Scientist: The target is the copper chaperone PCu(A)C from Pseudomonadota.

Target sequence: MLRTLFLATAICLAAMTANAHDYKLGELTIQHPWARASAGMAGAGGAFFTIVNGGASDKLLKAEADVSKVVELHTHIKDGEVMRMRQVPDIDVAGGTETKLQPGGLHVMLIGLKAPLKEGQVFPLTLTFEKAGSVTVEVQVQGVASSQPSHGPAVQDKKQEMQHKGH

Starting minibinder: MSEELRERYERLRRRFIEKYGDRYVAEDPKEYLWAVIMAYLYEDPELVREAVRIVLEIKEEEQ

Predicted structure:
Amino acid sequence: MLRTLFLATAICLAAMTANAHDYKLGELTIQHPWARASAGMAGAGGAFFTIVNGGASDKLLKAEADVSKVVELHTHIKDGEVMRMRQVPDIDVAGGTETKLQPGGLHVMLIGLKAPLKEGQVFPLTLTFEKAGSVTVEVQVQGVASSQPSHGPAVQDKKQEMQHKGH
Amino acid sequence: MSEELRERYERLRRRFIEKYGDRYVAEDPKEYLWAVIMAYLYEDPELVREAVRIVLEIKEEEQ
Repeated sequence: MLRTLFLATAICLAAMTANAHDYKLGELTIQHPWARASAGMAGAGGAFFTIVNGGASDKLLKAEADVSKVVELHTHIKDGEVMRMRQVPDIDVAGGTETKLQPGGLHVMLIGLKAPLKEGQVFPLTLTFEKAGSVTVEVQVQGVASSQPSHGPAVQDKKQEMQHKGH
Repeated sequence: MSEELRERYERLRRRFIEKYGDRYVAEDPKEYLWAVIMAYLYEDPELVREAVRIVLEIKEEEQ
């Protein structure tokens, strides 16, 4: 009776763009490494990415980059009404999961930048895992104007600043 | 942490509180400075630059 072929052709687009910068290390996949462009002479920044672990549990032990004097693994921790930032010795990468490094959460902290990070710049970041070993990824520096620091931990500070600045 | 470096940290902390209010609670100077750096990177890059210098000096003294 009905020979309707519905071509769901519109769906294939999402896979092309999301994984342009995937990096494989054994059963780990490092996705979408990016950093924010610098604010003038501030001398600090953050780098972010997602770790997809298709294998056994692992740990990210360190990150290394030549763009700054110090590179550390950090997290935000909510402590009552305030957010704290803490250096962590490693990041658990549970088997069969995704682990996200993102603004307001886990991140690679770049302290003492040797030069400002400019939008469109790419820099190497070497990640060392306890089991999988090491991989070097290319971090894409992205512009600040499209990002909003309005998630979770900054909401209290943003609300206070907004009131102060004529919110 | 040397006395000179602690005085620089305390001066920065007072300057921050006068300008923005008492927003962070941290007993460790590095934790306070990290929070200030990441939250105010774009709003007050000059203050953040001094915070970065202090963090780097603290880390040198810890070696």

All structures and binding effects here are computed predictions, not experimental findings.

How do the binder mutations E31M, M38H and L56Y look for binding?

Colleague: Poor; predicted binding deteriorates sharply, and no reliable pose emerges. Glu31 only grazed the target, but Met38 lay against target Met85 and Met109, and Leu56 against target Lys69 and Ile111. Polar histidine or bulky tyrosine may disrupt those greasy contacts.

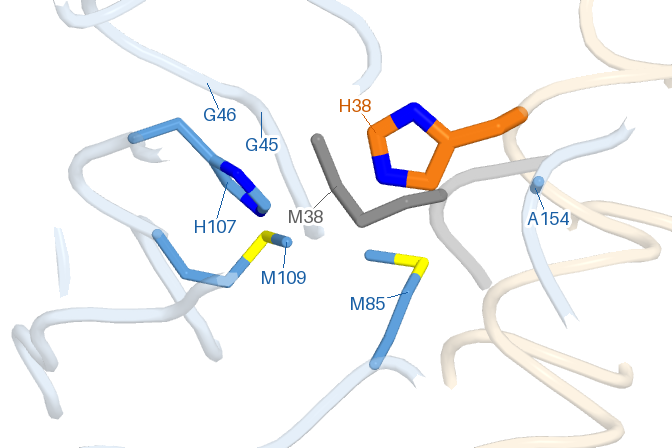
M38H near target Met85 and Met109, with the old side chain gray, the new one orange and target residues blue. The close-ups each come from a single predicted structure, whose polar contacts are dashed; the text counts only contacts that most of the models share.

Scientist: In what direction, if any, would Y40L with V55I move binding?

Colleague: Downward, by prediction. Position 40 makes no lasting contact either way. Val55 rested on target Ile111, which Ile55 hardly reaches, while binder Trp34 trades target Arg86 and Gln87 for Ile111. The longer side chain may fit awkwardly.

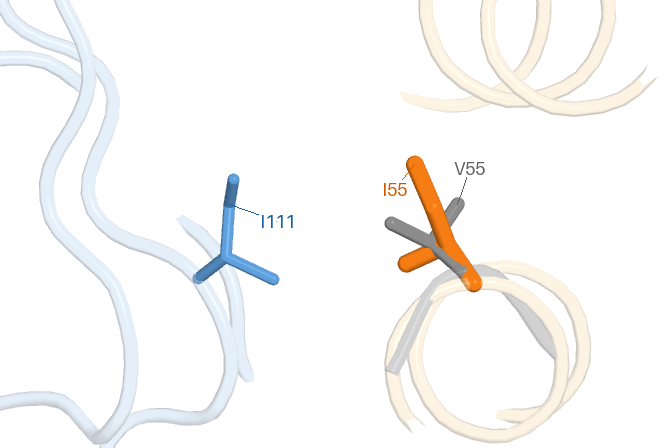
V55I beside target Ile111.

Scientist: Do Y40K and L41E reduce affinity?

Colleague: Yes, predicted affinity falls steeply. Position 40 stays off the interface, but Leu41's packing on target Ala44 gives way to glancing glutamate contacts. The pose shifts, and binder Val55 loses target Ile111. Charge may suit this small nonpolar patch poorly.

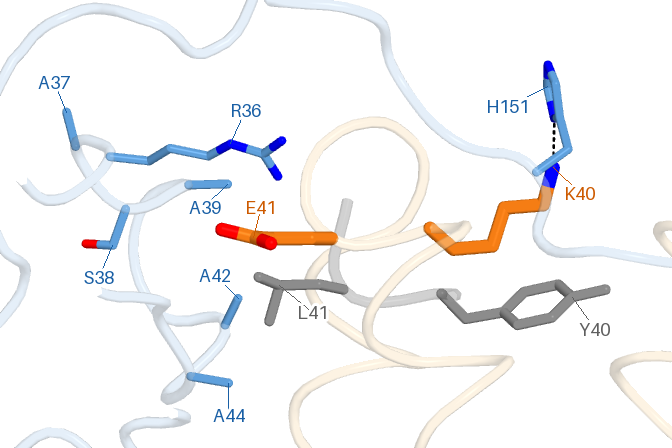
L41E and Y40K with target Arg36, Ala39 and Ala44.

Scientist: Describe how the R23A, Y24L, P45H mutant binds compared with the running best.

Colleague: Far more weakly in the model, with no dependable pose. The binder's loop residues Arg23 and Tyr24 only brushed the target, whereas Pro45 sat on target Ala39. Replacing that compact ring is a plausible cause, though not an isolated one.

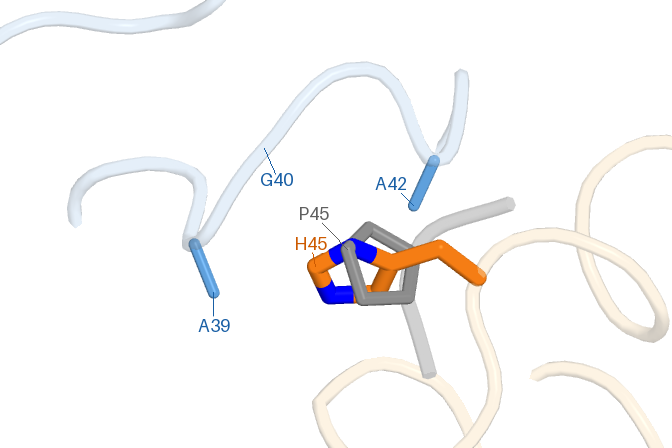
P45H near target Ala39, Gly40 and Ala42.

Scientist: Does E43Y leave binding unchanged?

Colleague: No, predicted binding goes down. Glu43, on the binder's second helix, had no steady partner, and tyrosine reaches target Gly152. That added contact doesn't explain the loss.

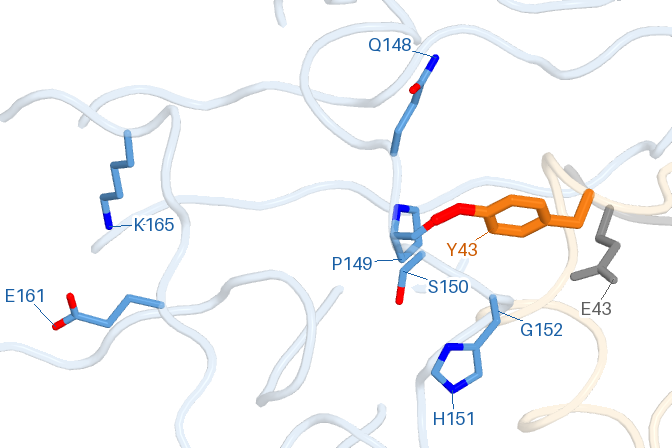
E43Y near target His151 and Gly152.

Scientist: How does E43Y look together with L56M?

Colleague: Poor; computed binding deteriorates greatly, and the pose becomes uncertain. Since E43Y alone costs less, flexible methionine probably replaces branched Leu56 badly against target Lys69 and Ile111.

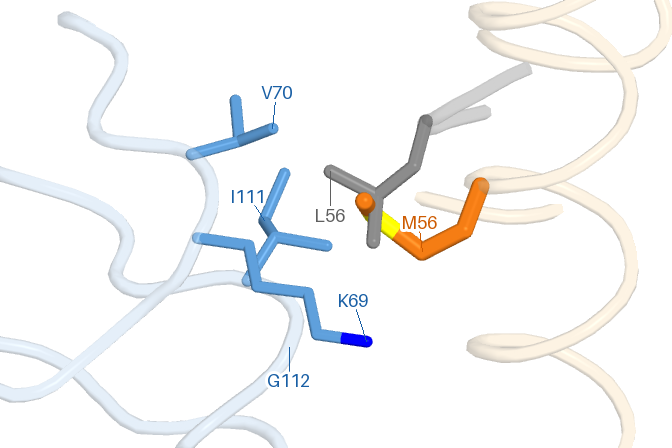
L56M with target Lys69, Val70 and Ile111.

Scientist: Which way would Y42F, V48L and L56M move binding?

Colleague: Far downward in the prediction, leaving no trustworthy pose. Phenylalanine lacks the hydroxyl of Tyr42, which hydrogen-bonded to the backbone of target Ala37. Leucine may crowd target Ala42, where Val48 sat, and L56M is already suspect.

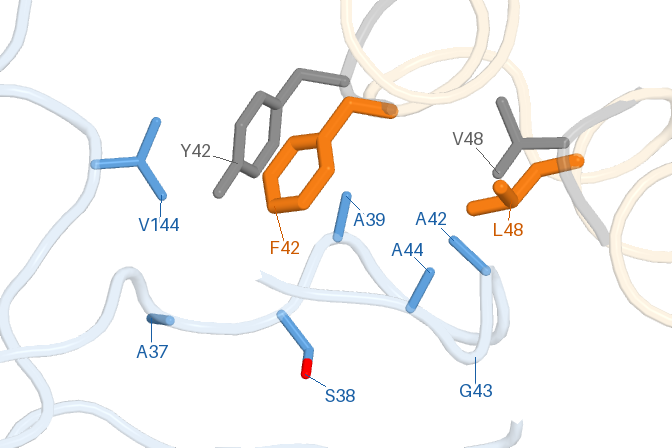
Y42F and V48L, overlaid on the earlier design's pose, with target Ala37, Ala39 and Ala42.

Scientist: Do A35S and A51G reduce affinity?

Colleague: No, predicted affinity increases, making this the running best. Ala35 scarcely touched target Met85, while serine hydrogen-bonds to its backbone. That likely outweighs binder Trp34 and Ile37 losing target Met109, although A51G, without steady contacts, could also contribute.

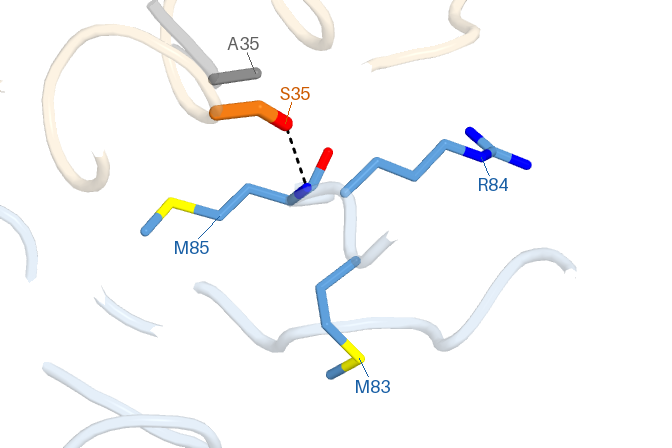
A35S beside target Met83, Arg84 and Met85.

Scientist: Describe how V48A binds compared with that running best.

Colleague: It is predicted to bind much more weakly. Val48, on the binder's third helix, pressed against target Ala42; alanine barely reaches it, and the pose moves. Valine's extra methyl groups seem to seat the helix against this target loop.

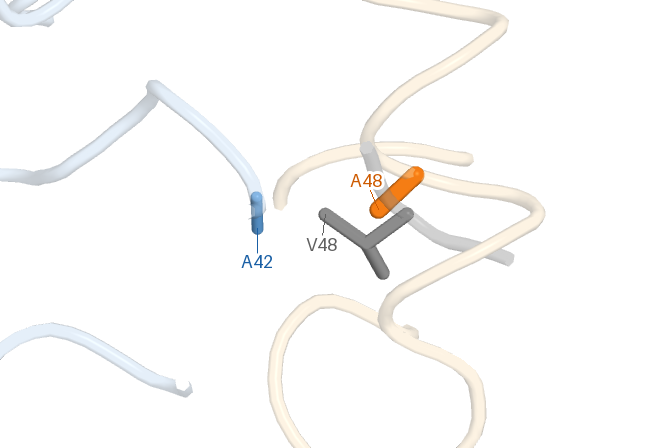
V48A beside target Ala42.

Scientist: Does W34Y leave binding unchanged?

Colleague: No, modelled binding goes up, and Tyr34 is carried forward. Like tryptophan, it lies against target His74 and Met85. It gives up target Arg86 and Gln87, but gains Met109 and a hydrogen bond to Glu72. The smaller ring may also let neighbors settle, as binder Glu31, Ile37 and Met38 all gain contacts.

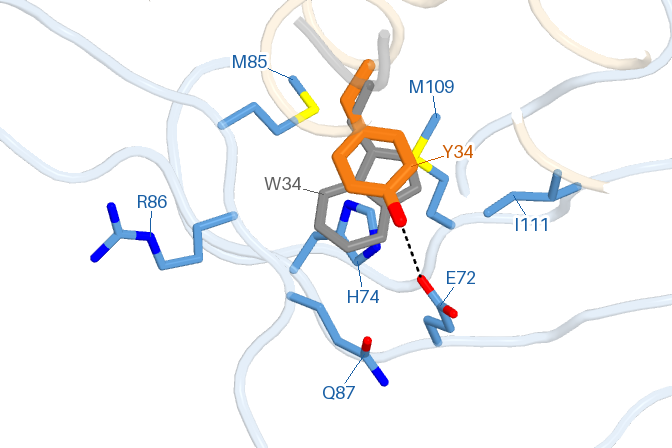
W34Y with target Glu72, His74, Met85 and Met109.

Scientist: How do M38F, R49E and K59Y look?

Colleague: Poor; predicted binding deteriorates badly. Phe38 keeps target Met85 and Met109, but Glu49 largely loses Arg49's hold on target Met41 and Ala42. Tyr59 replaces Lys59's salt bridge to target Glu72 with a hydrogen bond. Losing those long, positive side chains may be the larger cost.

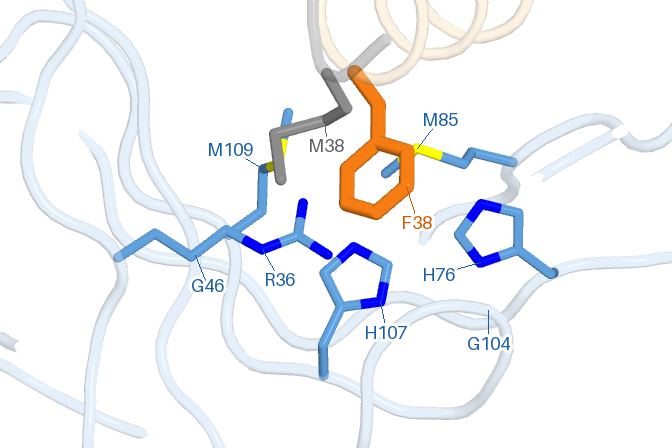
M38F with target His76, Met85, His107 and Met109.

Scientist: In what direction, if any, would Y24F move binding?

Colleague: Neither; predicted binding stays about level, so Tyr24 remains. Tyrosine had no stable contact here, and phenylalanine leans on target Met83, apparently adding little.

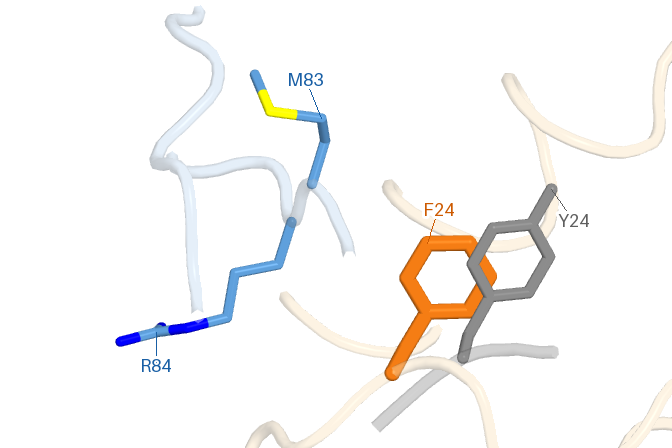
Y24F near target Met83 and Arg84.

Scientist: Do Y42L and K59E reduce affinity?

Colleague: Yes, computed affinity drops sharply. Leu42 keeps target Val144 but loses Ala39 and the hydrogen bond to Ala37's backbone. Glu59 puts a negative charge beside target Glu72, turning attraction into repulsion. Either could be responsible.

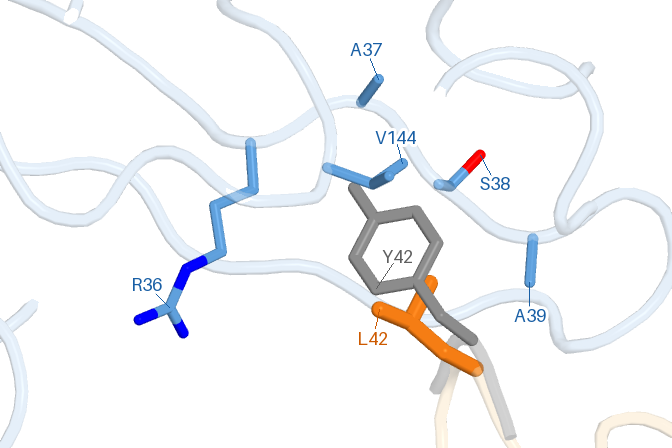
Y42L with target Ala37, Ala39 and Val144.

Scientist: Describe how the R15K, V25G, V55L mutant compares with the running best.

Colleague: It binds more tightly in the model and becomes the running best. Leu55 packs on target Ile111, which Val55 now only grazed, and binder Tyr24 gains target Met83. Position 15 stays off the interface, and 25 still just brushes it. Leucine, branching farther out than valine or isoleucine, may fit better, though the credit can't be separated.

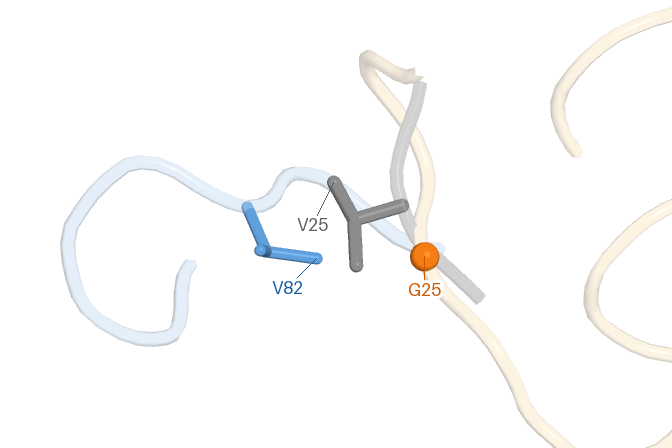
V25G near target Val82.

Scientist: Do S35K, M38A and P45A leave binding unchanged?

Colleague: No, predicted binding goes far down. Lys35 trades serine's hydrogen bond to target Met85 for one to Met83's backbone, and brings positive charge near target Arg84. Ala38 keeps target Met85 but loses Gly45 and Met109, while Ala45 still meets target Ala39. Repulsion and lost packing are the likely costs.

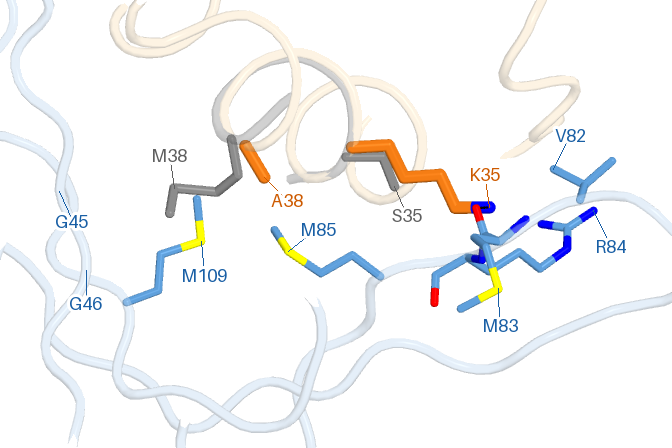
S35K and M38A with target Met83, Arg84, Met85 and Met109.

Scientist: How does M38W look?

Colleague: Unremarkable, with predicted binding about unchanged, so Met38 stays. Tryptophan keeps target Met85 and exchanges Gly45 and Met109 for Phe48 and His107. Gains and losses seem to cancel, suggesting there is room for bulk here.

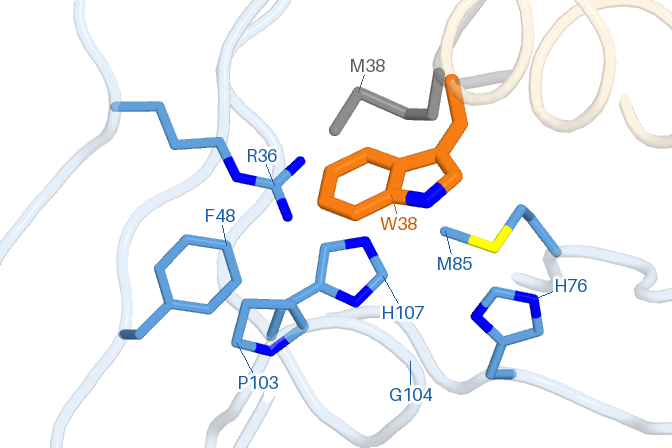
M38W with target Phe48, Met85 and His107.

Scientist: Which way would Y34W with L55F move binding?

Colleague: Steeply downward, by prediction. Trp34 keeps the hydrogen bond to target Glu72, and Phe55 still meets target Ile111, but binder Glu31 loses its packing on target Arg86, and Met38 loses target Gly45. The larger rings may displace their neighbors, so that hydrogen bond alone seems insufficient.

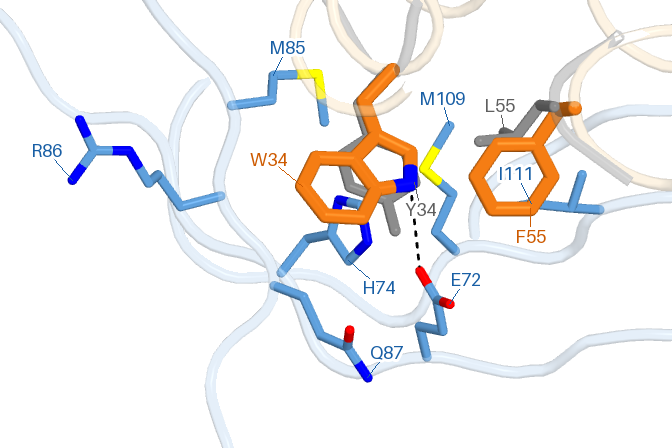
Y34W and L55F with target Glu72, His74, Met109 and Ile111.

Scientist: Do R49D and L56V reduce affinity?

Colleague: Yes, modelled affinity decreases. Asp49 keeps target Met41 and Ala42 and adds a hydrogen bond to Gly43's backbone. Val56 retains target Ile111 but loses Lys69 and Val70, so its shorter reach is the more visible problem.

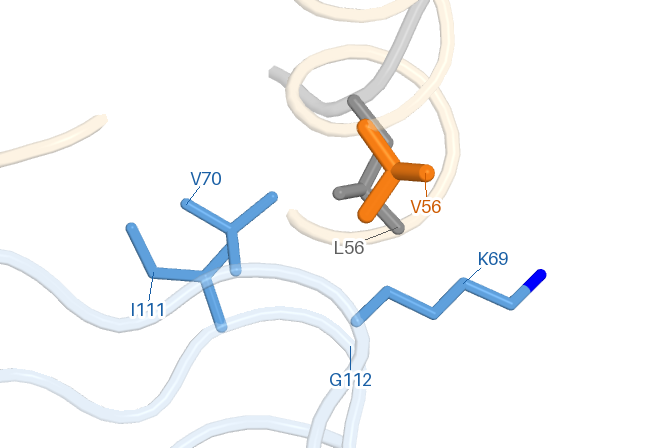
L56V with target Lys69, Val70 and Ile111.

Scientist: Describe how the A26I, L41K, Y42K mutant compares with the running best.

Colleague: It is expected to bind more weakly. Ile26 rests on target Arg84 as alanine did. Lys41 leaves target Ala44 for Gly45 and sits near the like-charged Arg36. Lys42 keeps only target Val144, losing tyrosine's backbone hydrogen bond. Both lysines look ill suited to this patch.

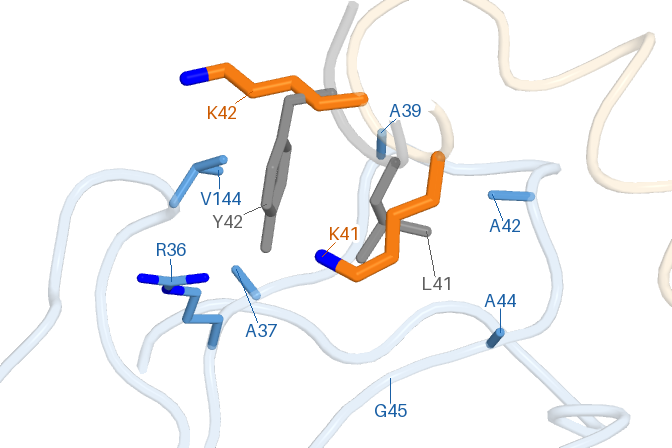
Y42K and L41K with target Arg36, Ala37, Ala44 and Val144.

Scientist: Which design comes out best overall?

Colleague: The one carrying R15K, V25G, W34Y, A35S, A51G and V55L. It is predicted to bind far better than the start, with a confidently modelled interface.

Final sequence: MSEELRERYERLRRKFIEKYGDRYGAEDPKEYLYSVIMAYLYEDPELVREGVRILLEIKEEEQ

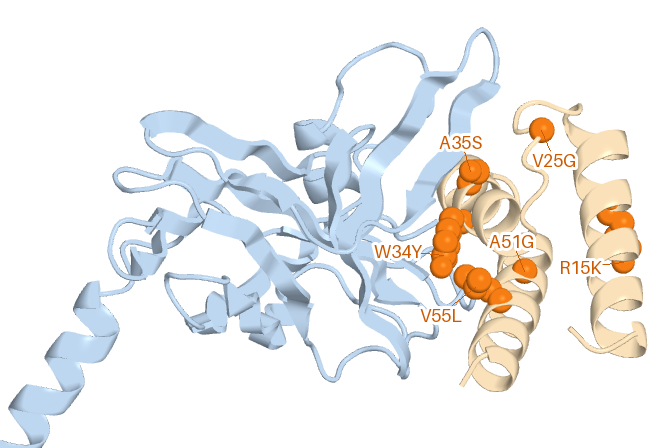
The final complex, with the target pale blue, the binder pale orange and side chains that differ from the start as orange spheres.

Scientist: What does this target want from a binder?

Colleague: The predictions favor well-fitted nonpolar packing with a few polar anchors. On the binder's second helix, that means Tyr34 against target His74 and Glu72, small Ser35 bonding to target Met85's backbone, and a sizeable nonpolar residue at 38, methionine or tryptophan. Leu41 covers target Ala44, and Tyr42 bonds to target Ala37's backbone.

On the third helix, they favor compact Pro45 and Val48 against target Ala39 and Ala42, leucines at 55 and 56 against target Ile111, and positive Lys59 opposite target Glu72.

They disfavor shrinking Val48, tyrosine at 43 and tryptophan in place of Tyr34. Less certainly, since these come from combined mutations, they argue against charge at 41, replacing Tyr42 or Leu56, lysine at 35 and an acid at 59.